User: Which surface of this DUF2623 family protein from Enterobacterales does my nanobody cover?

Target: MNNHFGRGLMAGLAAQNAGPASELSRFCCDYKRGFVLGYAHHLAESLGDENQAAFEAGLLCRAYSLNGEVMSEFFSGGANRLAEKFFCAGYNREQ

Starting nanobody: DVQLVESGGGLVQPGGSLRLSCAASGFTISTYVMGWFRQAPGKEREFIGTILRRDGKAWYAVSEKGRFTISRDNSKNTLYLQMNSLRPEDTAVYYCARPQRLGGPSGELYWGQGTLVTVSS

The predicted pose of the binder on its target:
Amino acid sequence: MNNHFGRGLMAGLAAQNAGPASELSRFCCDYKRGFVLGYAHHLAESLGDENQAAFEAGLLCRAYSLNGEVMSEFFSGGANRLAEKFFCAGYNREQ
Amino acid sequence: DVQLVESGGGLVQPGGSLRLSCAASGFTISTYVMGWFRQAPGKEREFIGTILRRDGKAWYAVSEKGRFTISRDNSKNTLYLQMNSLRPEDTAVYYCARPQRLGGPSGELYWGQGTLVTVSS
Repeated sequence: MNNHFGRGLMAGLAAQNAGPASELSRFCCDYKRGFVLGYAHHLAESLGDENQAAFEAGLLCRAYSLNGEVMSEFFSGGANRLAEKFFCAGYNREQ
Repeated sequence: DVQLVESGGGLVQPGGSLRLSCAASGFTISTYVMGWFRQAPGKEREFIGTILRRDGKAWYAVSEKGRFTISRDNSKNTLYLQMNSLRPEDTAVYYCARPQRLGGPSGELYWGQGTLVTVSS
């Protein structure tokens, strides 16, 4: 993980709210990826619901114009077999 | 005043071990996400890993491959980086860091002054 991903991850872990895409427009994609992952972890702890946190991460990745296939891999292969499906549901949310 | 002071750097032979300390003041270390970074001469600063607030778990950059361990001692308000199997490529200034604020997407960090680690035979 590079410097920008790490800075984003630390910011996301510490965040109480996600910002709109306009607030993150100054940051590169690696920062935004780290931020979403850190924020998803924060949400999972605060909500007590890993699936809802993964869904919100999907919404954020779409809002931030991040590649959903790249990001979905962070939610696969863990003990929670549903997390990736909830991520993809958020990313592909119908309007 | 938020202050981060790294120490424990020095000259070490390849294959050796070293433990770095980051003494924090002006805040309680367990209330913030904390991390370690390093910067080798002429290179961009590199992320090593971070420690979570609540359970003290650490997330590491994949390139470290289990050689480095991040921990903290809340009673001493100090963050640690244990480095094993050191290589010449680990020669760098090592920094600890903390987010400047909670909440929001700001990427600003407080940094320590750094501590130099030189790995050379």

Advisor: It covers a mostly helical surface, centered on target Arg7, Leu9, Met10, Leu13 and Ala14 and extending to Tyr31 and His41. Every structure and binding outcome here is predicted from modeled complexes, not measured. Numbering is sequential along each chain and follows no antibody scheme.

User: Binder Gly35, in CDR1, grazes target Met10. I'm tempted to drop p.Gly35Glu from the panel. Would I miss a better binder?

Advisor: No, drop it; predicted binding declines sharply. The variant has no reliable pose, but a charged side chain may fit poorly beside this nonpolar patch.

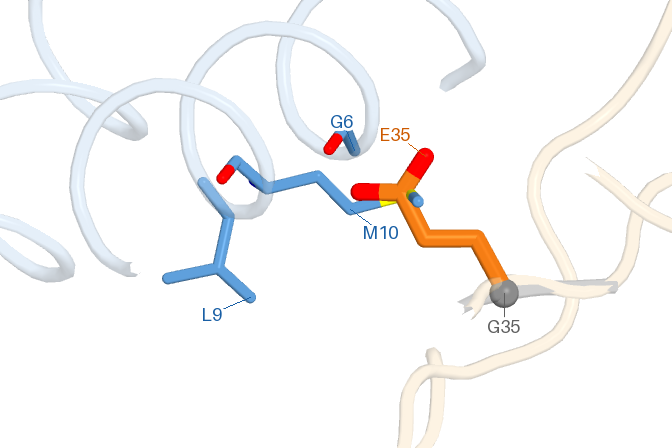
The p.Gly35Glu swap overlaid on the earlier pose near target Gly6, Leu9 and Met10, with the old residue gray, the new orange and the target's blue. Only one of the repeated predictions is pictured each time, with dashes for its possible hydrogen bonds; the text counts only contacts that most of the models share.

User: Binder Ser106, in CDR3, makes a backbone hydrogen bond with target Tyr31. Tighter or looser binding after p.Ser106Met?

Advisor: Looser, the prediction says. Its placement is uncertain, so I can only infer that a long, greasy side chain suits this loop position poorly.

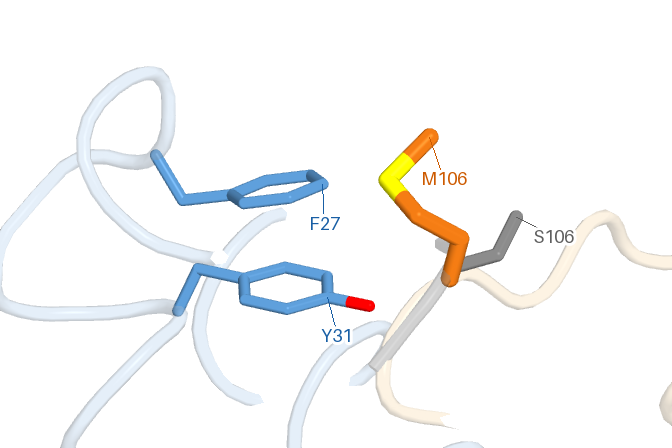
The p.Ser106Met swap beside target Phe27 and Tyr31.

User: Binder Val33, in CDR1, rests against target Met10 and Leu13, while CDR3's Leu102 brushes target Ala14. Is p.Val33Arg with p.Leu102Val harmful or helpful to the complex?

Advisor: Harmful, as modeled. No dependable pose emerges. Arginine may be too large and charged for that patch, though either swap could be responsible.

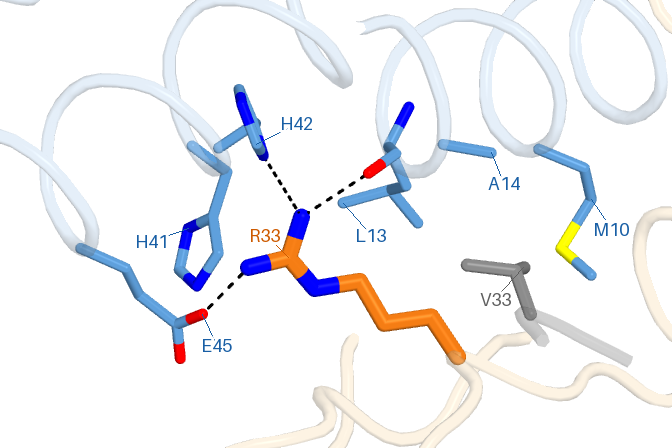
The p.Val33Arg swap among target Met10, Leu13, Ala14 and His41.

User: Binder Pro105 nestles against target Gly19, Glu23, Leu24 and Phe35, with a backbone hydrogen bond to Tyr31. Does p.Pro105Leu, plus p.Gly35Phe beside target Met10, strengthen, weaken or preserve binding?

Advisor: Weakens, by this estimate. The new contacts are unclear. Losing proline's rigid ring or crowding position 35 could each explain it.

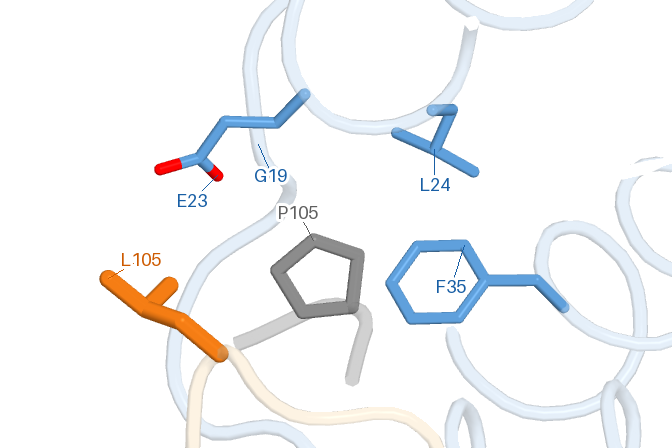
The p.Pro105Leu swap overlaid on the earlier pose near target Gly19, Glu23, Leu24 and Phe35.

User: Pairing p.Gly35Leu with p.Ser106Glu replaces the glycine by target Met10 and the serine bonded to target Tyr31. Would dropping this variant cost me a better binder?

Advisor: No, computed binding declines. There is no trustworthy pose, but variants with charged, aromatic and aliphatic replacements for Gly35 all lose, suggesting little room there.

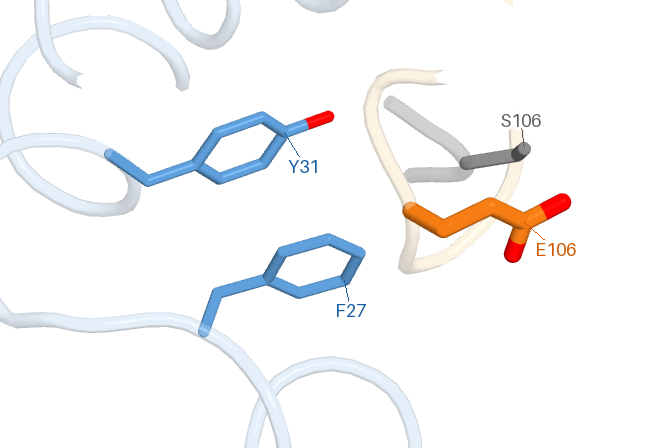
The p.Ser106Glu swap overlaid on the earlier pose near target Phe27 and Tyr31.

User: Binder Ala97, at the base of CDR3, lightly contacts target Met10. Tighter or looser after p.Ala97Leu?

Advisor: Looser, by prediction. The complex is too uncertain to show why, though this may be another tight space beside Met10.

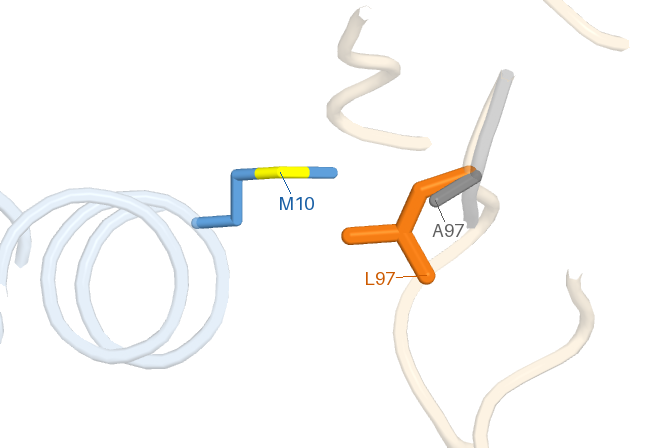
The p.Ala97Leu swap overlaid on the earlier pose near target Met10.

User: Binder Met34, in CDR1, just reaches target Met10. Is p.Met34Ile harmful or helpful alongside p.Ser106Met, at the contact with target Tyr31?

Advisor: Harmful, in the prediction. No clear pose results. Methionine at 106 already loses alone, so this says little about isoleucine at 34.

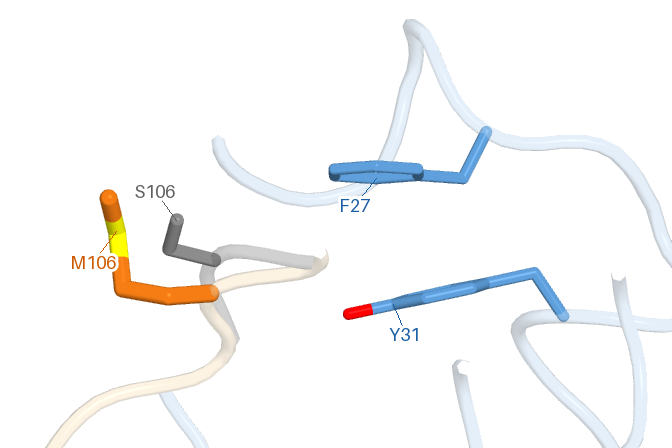
The p.Ser106Met swap with target Phe27 and Tyr31.

User: What's your estimate for p.Ser106Glu alone, replacing the serine bonded to target Tyr31? Does it strengthen, weaken or preserve binding?

Advisor: Preserves it, by this estimate, so the start remains the best design so far. Glutamate skims target Arg26, Phe27 and Tyr31 without the backbone bond, which therefore seems dispensable. This also points to Leu35 as the trouble in the earlier pair.

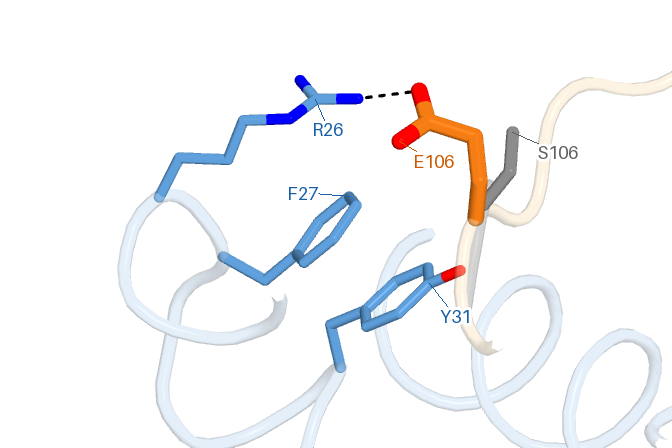
The p.Ser106Glu swap beside target Arg26, Phe27 and Tyr31.

User: Binder Asp55, in CDR2, sits close to target Glu45. If I drop p.Asp55Ser, do I miss a better binder?

Advisor: Yes, keep it; it is predicted to bind better and becomes the best design so far. Serine only brushes Glu45, so the likely benefit is relief from repulsion between two negative charges. In the binder's framework, Phe37 trades target Arg7 for Gly6, and Ala61 gains contact with target Met1.

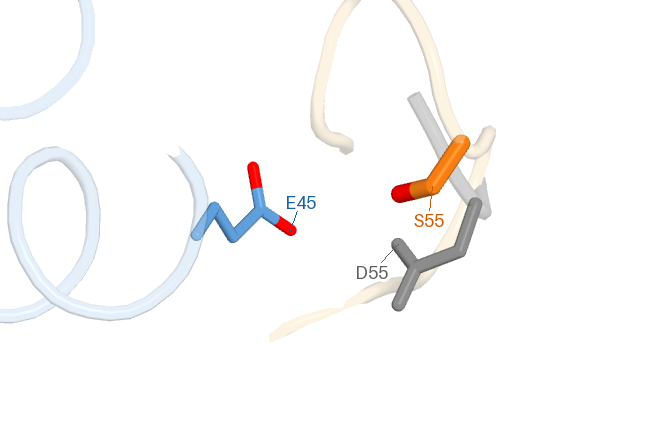
The p.Asp55Ser swap beside target Glu45.

User: In that design, binder Val33 lies against target Met10, Leu13 and Ala14, and CDR3's Gly104 grazes target Ala11 and Ala15. Tighter or looser after p.Val33Ser with p.Gly104Leu?

Advisor: Tighter, as modeled, and both swaps carry forward. Ser33 keeps only target Leu13, and Leu104 finds no lasting partner. Binder Pro99 and Leu102 settle against target Ala14, binder Leu52 shifts from target His41 to Glu45, and binder Ser106 loses its backbone bond. A smaller residue at 33 may let the neighboring loops seat better, but this pair alone cannot assign credit.

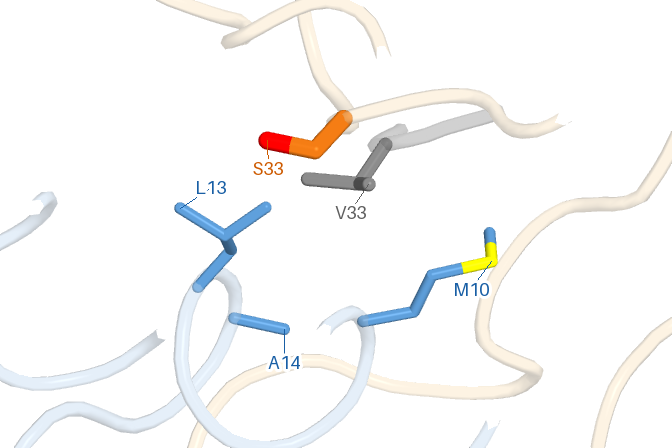
The p.Val33Ser swap beside target Met10, Leu13 and Ala14.

User: Binder Ser55 now hydrogen-bonds to target Glu45, and binder Ser106 skims target Arg26, Phe27 and Tyr31. Is p.Ser55Asn with p.Ser106Ile harmful or helpful?

Advisor: Very harmful, by prediction. Asn55 keeps the hydrogen bond, Ile106 grazes only Tyr31, and binder Leu52 leaves Glu45. These small changes hardly explain so large a loss, although it fits a dislike of hydrophobic residues at 106.

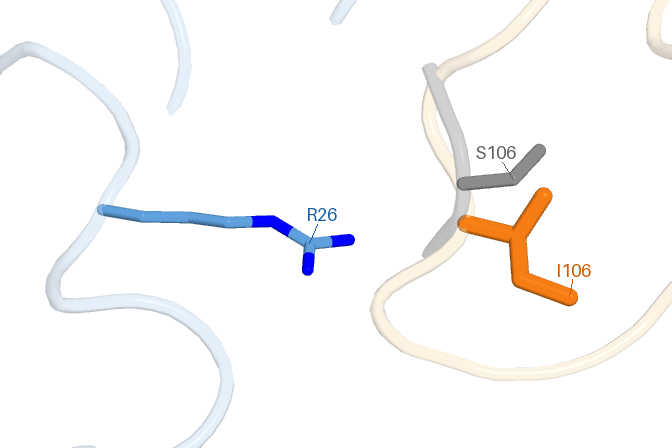
The p.Ser106Ile swap beside target Arg26.

User: Binder Thr50, in CDR2, leans on target Leu13. Would p.Thr50Met strengthen, weaken or preserve binding when combined with p.Ser106Leu, next to target Arg26, Phe27 and Tyr31?

Advisor: Weakens it greatly, by this estimate. No reliable pose is available. Methionine may crowd Leu13, or another greasy residue at 106 may be to blame.

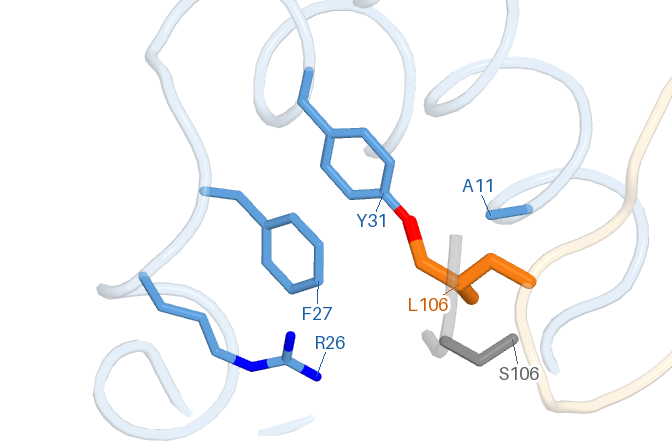
The p.Ser106Leu swap among target Ala11, Arg26, Phe27 and Tyr31.

User: Binder Ser33 contacts target Leu13. I'm tempted to skip the reversal, p.Ser33Val. Would I miss a better binder?

Advisor: No, skip it; predicted binding falls steeply. Valine regains target Met10 and Ala14, and binder Ser106 bonds to target Tyr31 again. However, binder Leu52 and Ser55 lose their hold on target Glu45, and binder Pro99 loses Ala14. This isolates the value of Ser33, and suggests that extra contact at one position can cost better contacts elsewhere.

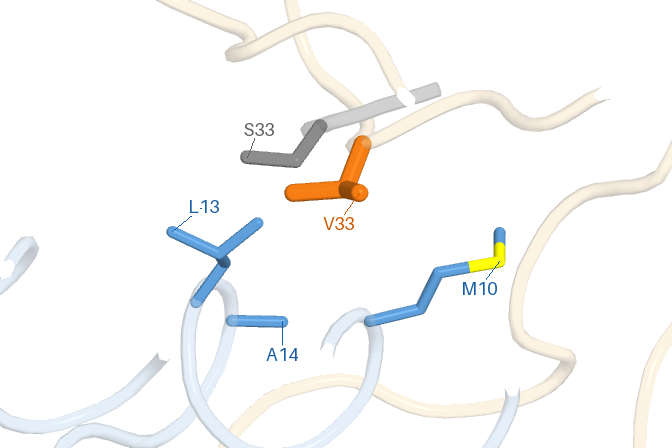
The p.Ser33Val swap beside target Met10, Leu13 and Ala14.

User: Binder Leu102 rests on target Ala14. Tighter or looser after p.Leu102Pro?

Advisor: Much looser, as computed. Pro102 has no steady target contact, while binder Pro105 picks up target Phe27. Proline restricts the backbone and may bend CDR3 unfavorably.

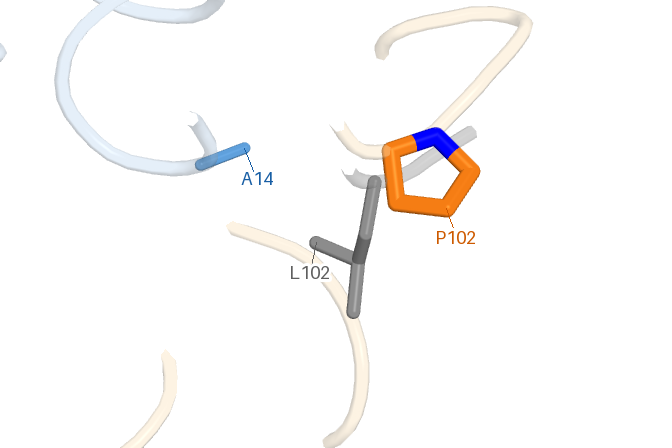
The p.Leu102Pro swap beside target Ala14.

User: Further along CDR3, binder Leu109 lies against target Arg7 and Met10. Is p.Leu109Asp harmful or helpful together with p.Leu102Tyr, at the contact with target Ala14?

Advisor: Strongly harmful, the prediction says. The pose is unresolved. Aspartate would remove nonpolar cover from Met10 and tyrosine might be too bulky, but their effects cannot be separated.

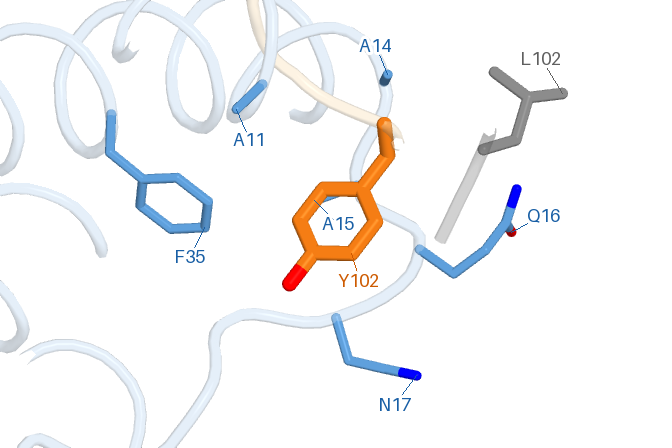
The p.Leu102Tyr swap overlaid on the earlier pose near target Ala11, Ala14, Ala15 and Phe35.

User: Binder Leu102 still touches target Ala14, while binder Leu104 has no stable partner. Does p.Leu102Asp with p.Leu104Gly strengthen, weaken or preserve binding?

Advisor: Strengthens, by this estimate, and both swaps are kept. Asp102 makes no persistent contact, and Gly104 brushes target Ala11. Binder Arg54 gains target Glu45, while binder Phe37 loses target Asn3. These contacts don't clearly explain the gain, though shedding two leucines may favor a better loop shape. Neither swap earns sole credit, but position 102 apparently need not touch Ala14, which supports a backbone explanation for the proline result.

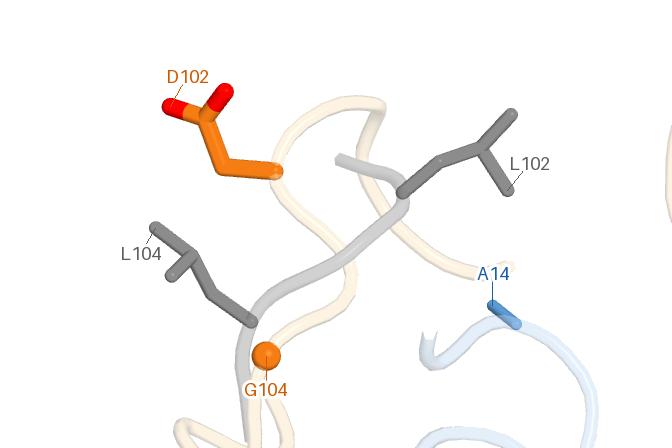
The p.Leu104Gly and p.Leu102Asp swaps near target Ala14.

User: Which design is best overall?

Advisor: That one, carrying p.Val33Ser, p.Asp55Ser and p.Leu102Asp, with the original Gly104 restored. It is predicted to bind far better than the start, with moderate confidence in its modeled interface.

Final nanobody: DVQLVESGGGLVQPGGSLRLSCAASGFTISTYSMGWFRQAPGKEREFIGTILRRSGKAWYAVSEKGRFTISRDNSKNTLYLQMNSLRPEDTAVYYCARPQRDGGPSGELYWGQGTLVTVSS

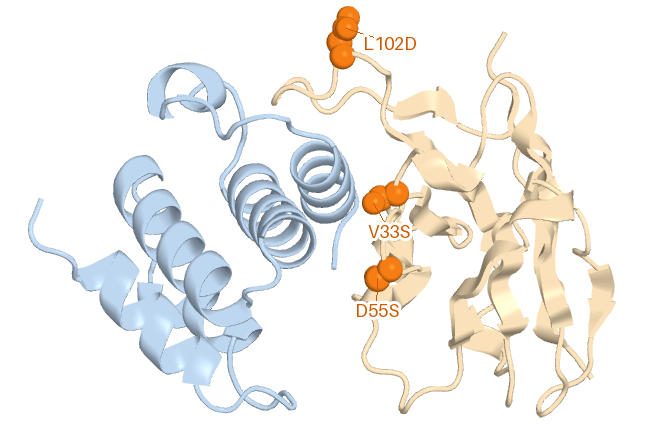
The whole final complex, with the target pale blue, the binder pale orange and side chains that differ from the start as orange spheres.

User: So what does this target want from a binder?

Advisor: The predictions favor nonpolar cover for the helix bearing target Leu9, Met10 and Leu13. Binder Phe37, Ala97, Pro99 and Leu109 surround Met10, Phe47 and Trp59 cover Leu9, and Thr50 and Leu52 meet Leu13. Binder Pro105 and Gly107 add backbone hydrogen bonds to target Tyr31. Most of these roles rest on modeled contacts and are untested by single swaps.

Close to that helix, the predictions favor small binder residues: serine at 33, glycine at 35 and alanine at 97. Opposite target Glu45, they prefer a neutral hydrogen-bonding serine at 55. In CDR3, they favor Asp102 paired with Gly104, and a polar residue at 106. They argue against added bulk beside target Met10, negative charge at binder position 55, proline at 102 and hydrophobic side chains at 106.